The target was a DUF1579 domain-containing protein from Shewanella.

Target sequence: MILSCSKYGLLYCLFLCFPITSWAERANFSEFCSALDGQWQGSSAKSKQKPVQTKINANCSDDRRQLILTVNPSAKHPLSETWWFRARGEAISLIYFDGVDEDKSQLFSLYHHQGSYSLLGEGELNSRPAMIQLRFDQKEVGWLWLQNIQYLDDDTDRYLFYRGIEMLPAAEQ

Starting minibinder sequence: SNILTINIIVMVIIEDDDGNEISGVYFYEYEIDKDGDDVDDEIEKKVDKAEDEVEEDTGSDDMEIEVEVSDN

Folding the sequences together gives this model.
Amino acid sequence: MILSCSKYGLLYCLFLCFPITSWAERANFSEFCSALDGQWQGSSAKSKQKPVQTKINANCSDDRRQLILTVNPSAKHPLSETWWFRARGEAISLIYFDGVDEDKSQLFSLYHHQGSYSLLGEGELNSRPAMIQLRFDQKEVGWLWLQNIQYLDDDTDRYLFYRGIEMLPAAEQ
Amino acid sequence: SNILTINIIVMVIIEDDDGNEISGVYFYEYEIDKDGDDVDDEIEKKVDKAEDEVEEDTGSDDMEIEVEVSDN
Repeated sequence: MILSCSKYGLLYCLFLCFPITSWAERANFSEFCSALDGQWQGSSAKSKQKPVQTKINANCSDDRRQLILTVNPSAKHPLSETWWFRARGEAISLIYFDGVDEDKSQLFSLYHHQGSYSLLGEGELNSRPAMIQLRFDQKEVGWLWLQNIQYLDDDTDRYLFYRGIEMLPAAEQ
Repeated sequence: SNILTINIIVMVIIEDDDGNEISGVYFYEYEIDKDGDDVDDEIEKKVDKAEDEVEEDTGSDDMEIEVEVSDN
């Protein structure tokens, strides 16, 4: 008798047969990856600085496990950046090239709340250890990408704004 | 004393050299003494200053402003 298990055993087997999956966390990166996929345009600026028009090409791989962004400012001497995010189990690996220096590598944790994605990870800025926050706030149209830094070597216990980038849908080429 | 961090985001519509409407985004970060006199007036002054600077730089008053206050 296939149902000789008690009614609690059958119900318990049903719960155990449903996939209880950690891919919900992988789907979180895949959701982030898919959400940012596309061609974007807007402006980029640091605090109190004049904005520079910028184009972003974001390519989410077909398996949704890699997101490659190129950031292309419209400047007299443009330096294009490459941001390569990869799902690595529960962490997100970044390889980042600023157009000049050696590639930098770091790990992030990914969070999603109230229409915003946040990546938090320890790194360096200006040779100082820092927590780095990459925040992508969804807007009515496109995204606002904020990059914030919390230095770890002083008594400033708060994130400081480093740079923001406006990501409006670009016209197809 | 405690610090409030004020992040002001000014989104402005401007006209490029070819007459097209484009978007610009300016960012202003300030620190205000939480224990100071009339914190709300200080925030308003910083917002007004940011608006004035963006209008002077762009010639546009077609703006949308977001203010984020962080209590650290």

All structures and effects on binding reported here came from computation, not from experiment.

The first mutant combined Thr5 to Val, in the binder's first strand, with Tyr26 to Val, in its second. Thr5 had hydrogen-bonded to the target's Arg158, and Tyr26 had rested against the target's Pro51. With both mutations, the binder was predicted to bind far worse than the starting design, which remained the incumbent. No reliable binding geometry emerged. Valine can neither replace threonine's hydroxyl nor cover a proline as an aromatic ring does, so either loss may have been responsible.

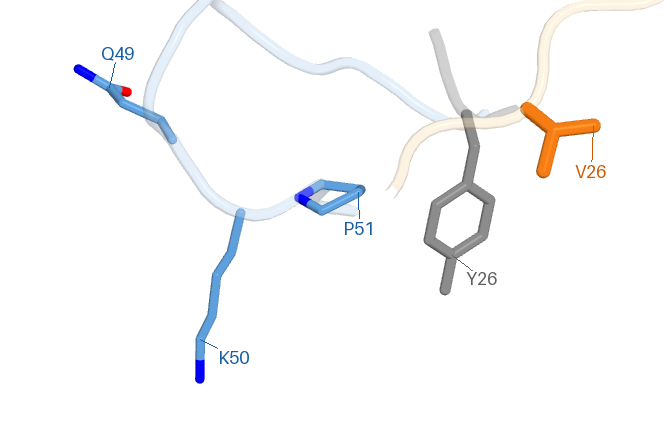
Tyr26 to Val is shown near the target's Gln49, Lys50 and Pro51, with the old side chain in gray, the new one in orange and target residues in blue. Each close-up shows one of several predicted models, with close polar atoms joined by dashes; the text goes by what most predictions agree on, which may be fewer bonds.

Tyr28 to Leu altered a second-strand residue that lay against the target's Lys48. Predicted affinity fell sharply, and the incumbent stood. The mutant could not be placed on the target with confidence. A flat ring can support the long lysine side chain and interact with its charge, which branched leucine may have failed to do.

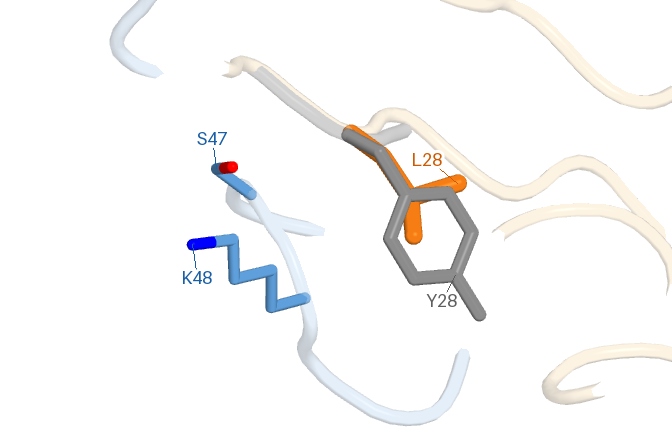
Tyr28 to Leu, superimposed on the earlier pose, is shown with the target's Ser47 and Lys48.

Tyr30 to Phe removed the hydroxyl from another second-strand tyrosine touching the target's Lys48. Computed binding deteriorated greatly against the incumbent, and the mutation was dropped. The model offered no dependable pose, and the known contacts did not explain so large an effect from a change that preserved the ring.

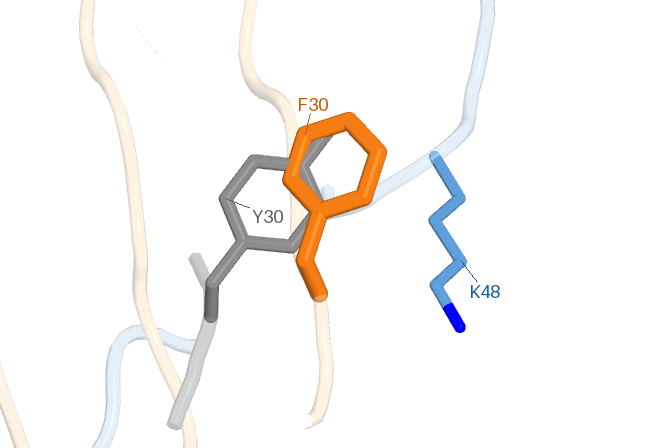
Tyr30 to Phe is shown beside the target's Lys48.

Phe27 to Asp fell in the middle of the second strand. Phe27 had nestled among the target's Ala45, Leu144, Leu146, Phe161 and Gly164, while its backbone hydrogen-bonded to that of Lys48. The modelled interface was much less stable, so phenylalanine stayed. No convincing complex formed in the model, probably because a short, charged side chain would leave this nonpolar pocket unfilled and be costly to strip of water.

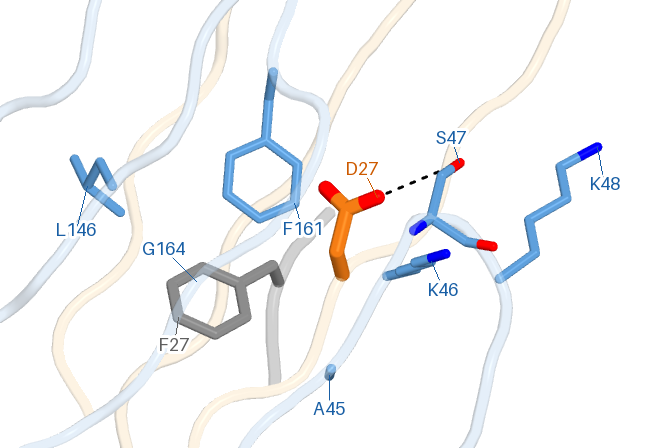
Phe27 to Asp is shown with nearby target residues, including Ala45, Lys48, Leu146, Phe161 and Gly164.

Ile22 to Glu replaced a second-strand residue that only grazed the target's Gln53. On this prediction, the mutation made binding stronger, and the mutant became the incumbent. Glu22 both lay against Gln53 and hydrogen-bonded to it. A carboxylate can accept a hydrogen bond from a glutamine amide, which plausibly turned a marginal contact into a useful one.

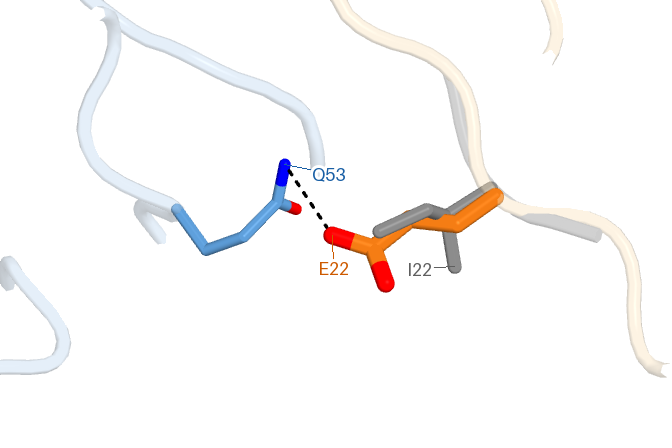
Ile22 to Glu is shown beside the target's Gln53.

Glu29 to Gly and Glu31 to Leu were made together in the second strand. Glu29 had formed a backbone hydrogen bond with the target's Ser47, leaned on Leu160 and Phe161, and hydrogen-bonded to the Phe161 backbone. Glu31 had formed a salt bridge with the target's Arg158. The pair was computed to bind far more weakly and was discarded. Its position on the target was uncertain. Glycine removes side-chain contacts and can loosen a strand, while leucine cannot pair with a charge, but their shares of the loss could not be separated.

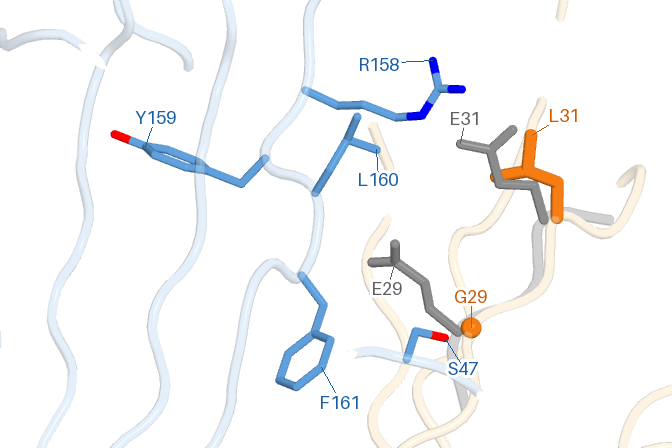
Glu29 to Gly and Glu31 to Leu, overlaid on the earlier pose, are shown with the target's Ser47, Arg158, Leu160 and Phe161.

Tyr28 to Arg returned to a binder ring that rested on the target's Lys48. With arginine there, the binder was expected to bind much worse, and the incumbent was kept. Again no trustworthy pose was found. Repulsion from the lysine may have contributed, but since neutral leucine had also fared badly, loss of the tyrosine ring was the simpler shared explanation.

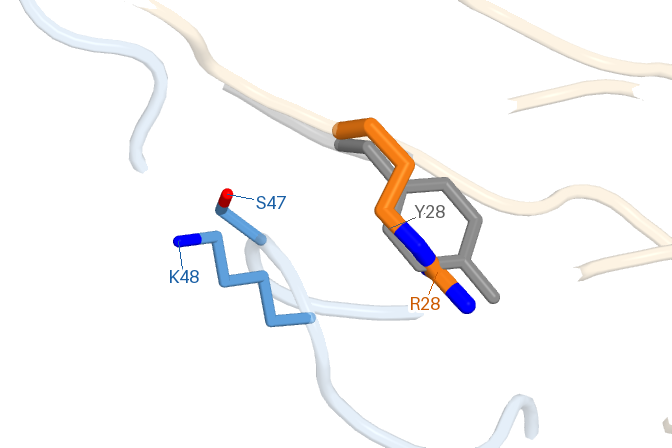
Tyr28 to Arg is shown with the target's Ser47 and Lys48.

Phe27 to Trp enlarged the binder side chain seated among the target's Ala45, Leu144, Leu146, Phe161 and Gly164. Predicted affinity dropped steeply, and the mutation was set aside. The model could not settle on a bound arrangement. Together with the aspartate result, this suggested a pocket selective for both size and nonpolar character, with too little room for an indole.

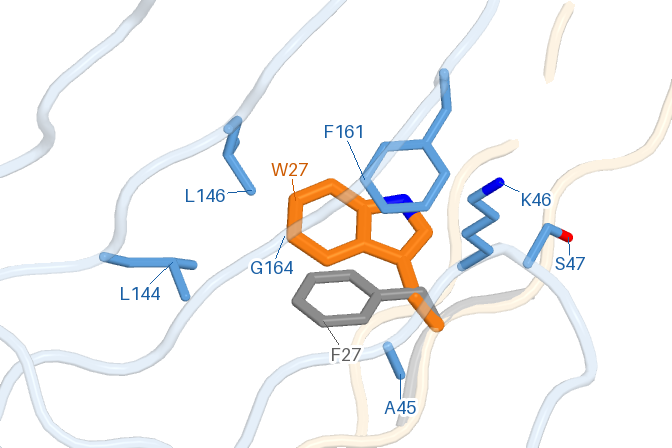
Tryptophan in place of Phe27, superimposed on the earlier pose, is shown with target residues including Ala45, Leu144, Leu146, Phe161 and Gly164.

Asn7 to Leu changed a first-strand residue that made only glancing contact with the target's Phe161. Computed binding improved, and this mutant took over as the incumbent, retaining Glu22. Leu7 settled against Phe161, probably extending the nonpolar patch around the binder's Phe27 better than a polar amide could. Elsewhere, the binder's Glu29 gained a backbone hydrogen bond with the target's Lys48, while its Glu68 came close to the target's similarly charged Asp137.

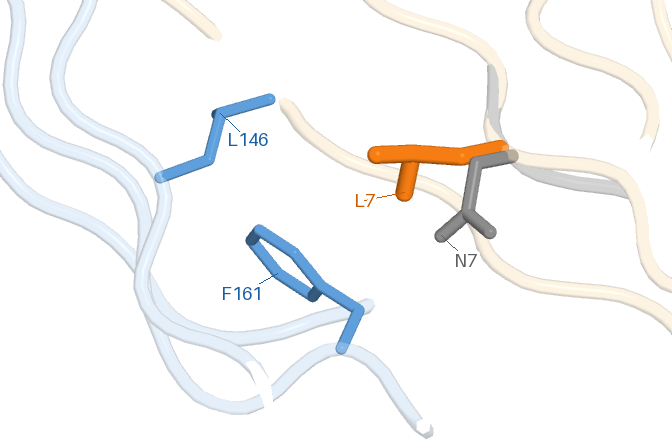
Asn7 to Leu is shown with the target's Leu146 and Phe161.

Gly36 to Asp lay in a binder loop with no persistent contact with the target. The modelled interface was about as stable as before, and the incumbent was unchanged. Asp36 also stayed clear of the target, so its charge apparently had little to act on.

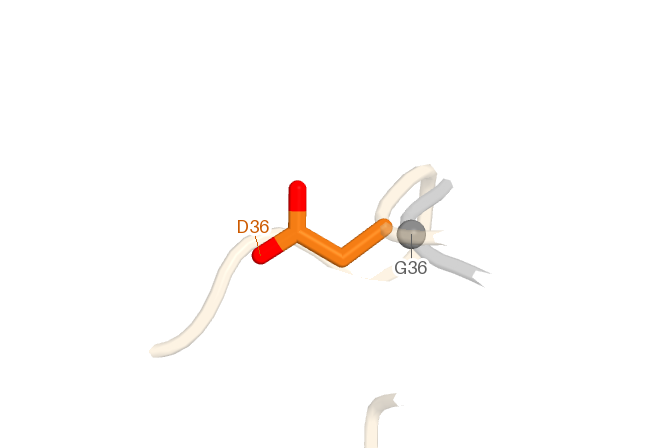
Gly36 to Asp is shown with no target residue near enough to draw.

Ile13 to Met altered a first-strand residue that likewise made no lasting target contact. The prediction was for far weaker binding, and isoleucine was retained. No reliable pose was obtained, and interface contacts could not account for the loss. Beta-branched isoleucine favors strands, so an effect on the binder's own fold was one possibility.

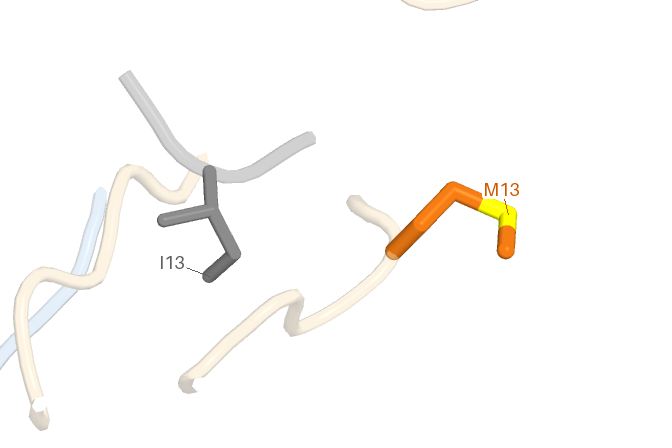
Ile13 to Met is overlaid on the earlier pose, with no target residue in range.

The next mutant paired Val25 to Ala, in the second strand, with Ile65 to Val, in the third. Val25 had touched the target's Ser43 and formed a backbone hydrogen bond with it, whereas Ile65 had no regular partner on the target. The calculation gave much weaker binding, and neither mutation was kept. The bound geometry was left unresolved. Both mutations trimmed nonpolar side chains, and alanine favors strands less than valine does, but neither could be singled out.

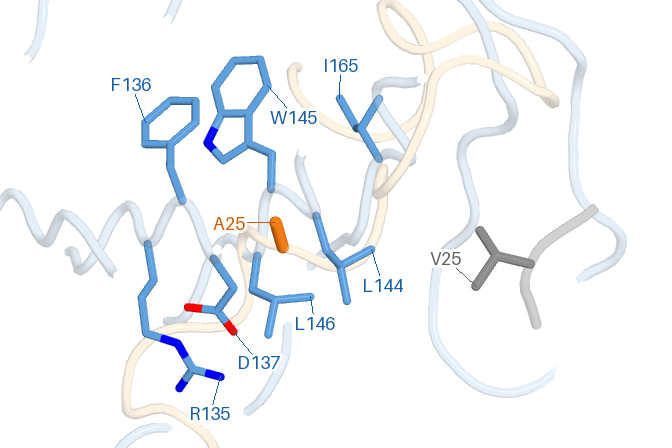
Val25 to Ala, laid onto the earlier pose, is shown with target residues including Arg135, Asp137, Leu144, Leu146 and Ile165.

Thr58 to Ser removed a methyl group from the binder's helix, at a position without steady target contact. With serine there, the binder was predicted to bind far worse, so the incumbent stood. The mutant lacked a credible pose, and nothing in the contacts explained why.

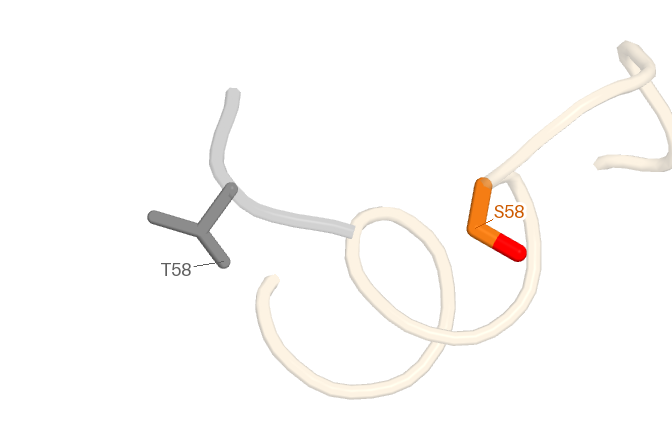
Thr58 to Ser is superimposed on the earlier pose, with no target residue close enough to appear.

Val69 to Ile added a carbon to a third-strand residue that did not consistently touch the target. Predicted affinity stayed about the same, and the mutation was not adopted. Ile69 made no stable contact either. The backbone hydrogen bond between the binder's Glu29 and the target's Lys48 disappeared, suggesting that this bond alone counted for little.

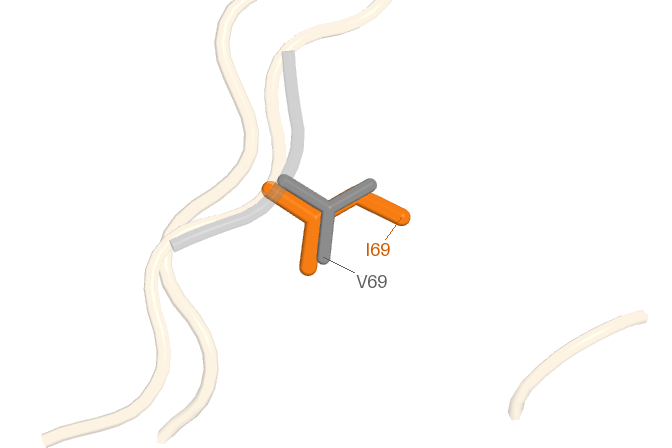
Val69 to Ile is shown without target residues, none being nearby.

Tyr30 to Phe was then made in the incumbent carrying Leu7 and Glu22, where Tyr30 still lay against the target's Lys48. Computed binding held roughly steady, and tyrosine was kept. Phe30 maintained the contact with Lys48, so the hydroxyl appeared dispensable here. The large predicted loss from the same mutation in the starting design may have reflected a more fragile interface or uncertainty in the modelling.

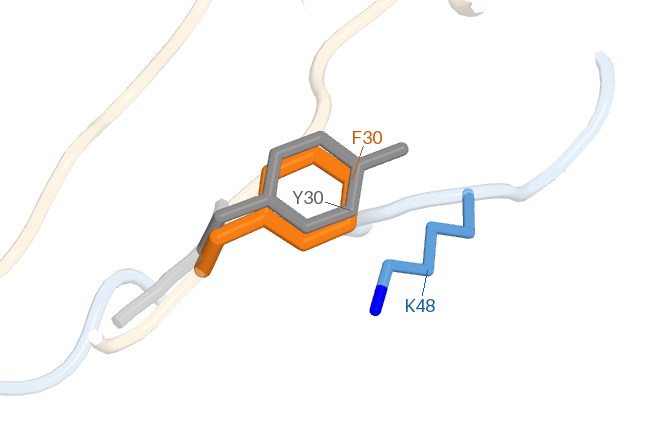
Tyr30 to Phe, in the design carrying Leu7 and Glu22, is shown beside the target's Lys48.

Glu68 to Ile replaced a third-strand residue that formed a salt bridge with the target's Arg135 but also sat near its negatively charged Asp137. The modelled interface became far less stable, and the glutamate stayed. Ile68 found no lasting partner, and the binder shifted. Its Ile9 lost contact with the target's Leu144, its Phe27 with Leu146, and its Glu29 lost the backbone hydrogen bond with Ser47. The salt bridge seemed to help position the binder, outweighing any repulsion from Asp137.

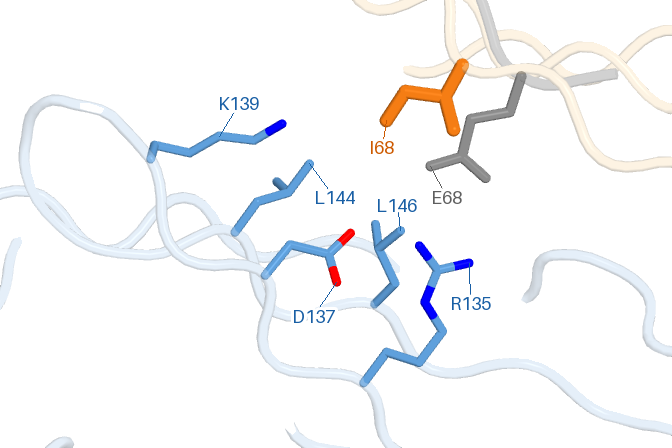
Glu68 to Ile is shown with the target's Arg135, Asp137, Lys139, Leu144 and Leu146.

Met11 to Tyr, in the first strand, was combined with Gly24 to Ala, in the second. Met11 had no sustained target contact, and Gly24 merely brushed the target's Ser43 and Glu166. On this prediction the pair strengthened binding, and both mutations entered the incumbent. Tyr11 lay against the target's Glu166, and the new methyl group of Ala24 met its Pro51. Each plausibly filled unused space, and alanine may also have stiffened the strand, although neither mutation was tested alone.

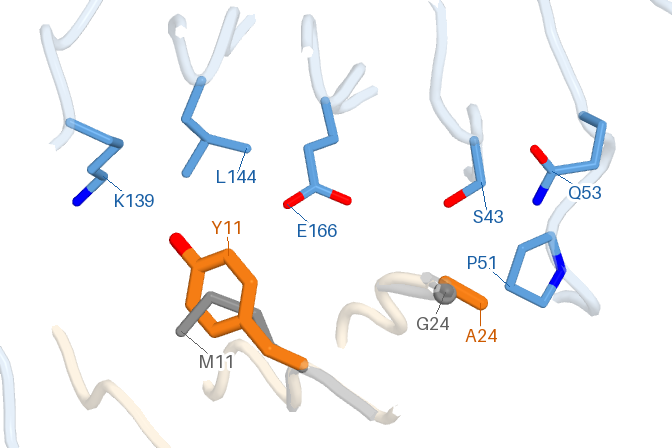
Gly24 to Ala and Met11 to Tyr, with the old binder laid onto the new pose, are shown with target residues including Ser43, Pro51, Gln53 and Glu166.

Val25 to His, in the second strand, was made with Met63 to Ser, in the third. Val25 had formed a backbone hydrogen bond with the target's Ser43 and rested on its Glu166, while Met63 scarcely reached its Lys7. Computed binding was far weaker, and the incumbent was retained. His25 kept both contacts and added a hydrogen bond to Glu166, whereas Ser63 made no steady contact.

The binder also moved. Its Thr5 gained a hydrogen bond to the target's Arg158 and its Asn72 one to Asn148, but Glu29 lost its backbone bond with Lys48. The binder's Glu68 exchanged the target's Arg135 for Lys139, and Glu66 lost its own salt bridge to Lys139. The new polar contacts apparently did not compensate for this rearrangement, which either mutation could have caused.

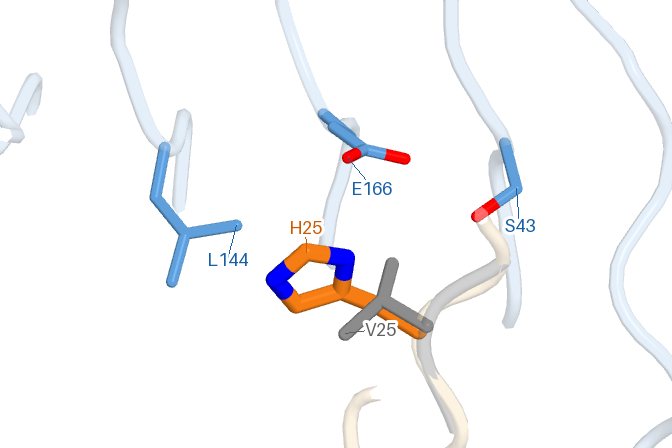
Val25 to His is shown with the target's Ser43, Leu144 and Glu166.

The best design overall carried Asn7 to Leu, Met11 to Tyr, Ile22 to Glu and Gly24 to Ala. It was predicted to bind far better than the starting design, with a confidently modelled interface.

Final sequence: SNILTILIIVYVIIEDDDGNEESAVYFYEYEIDKDGDDVDDEIEKKVDKAEDEVEEDTGSDDMEIEVEVSDN

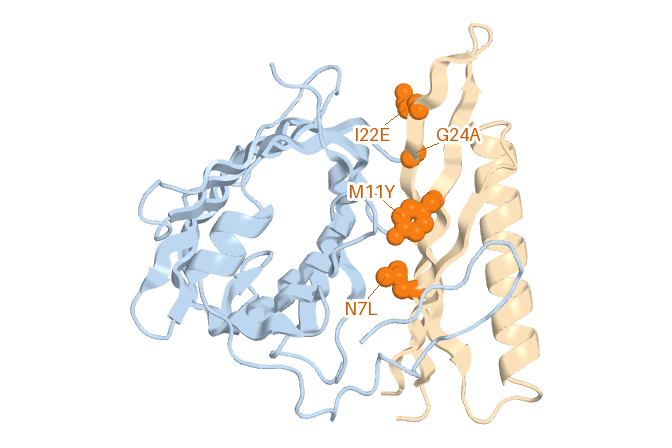
The final complex is shown with the target in pale blue, the binder in pale orange and the side chains that differ from the start as orange spheres.

The predictions favored a binder whose second strand ran along the target, making backbone hydrogen bonds with the target's Ser43, Ser47, Lys48 and Gln53. At its center, binder position 27 was best served by phenylalanine in the pocket formed by the target's Ala45, Leu144, Leu146, Phe161 and Gly164. The binder's Leu7 and Ile9 extended this nonpolar contact over Phe161 and Leu144. Aromatic residues at binder positions 26, 28 and 30 covered the target's Pro51 and Lys48, with the clearest case for tyrosine at 28. The binder's Tyr11 and Ala24 were favored as a pair, and valine remained the preferred residue at 25, although its replacements were never tested alone.

Around this center, the models favored acidic binder side chains. Glu22 hydrogen-bonded to the target's Gln53 and Glu29 to the backbone of its Phe161, while Glu31, Asp57, Glu66 and Glu68 paired with its Arg158, Lys50, Lys139 and Arg135, respectively. Of these salt bridges, only that of Glu68 was probed in isolation. The predictions argued against a charged or oversized residue at binder position 27, loss of the ring at 28, and a nonpolar replacement at 68. They also cautioned against treating positions away from the interface as free to change, since conservative mutations of the binder's Ile13 and Thr58 each brought a large predicted loss of binding.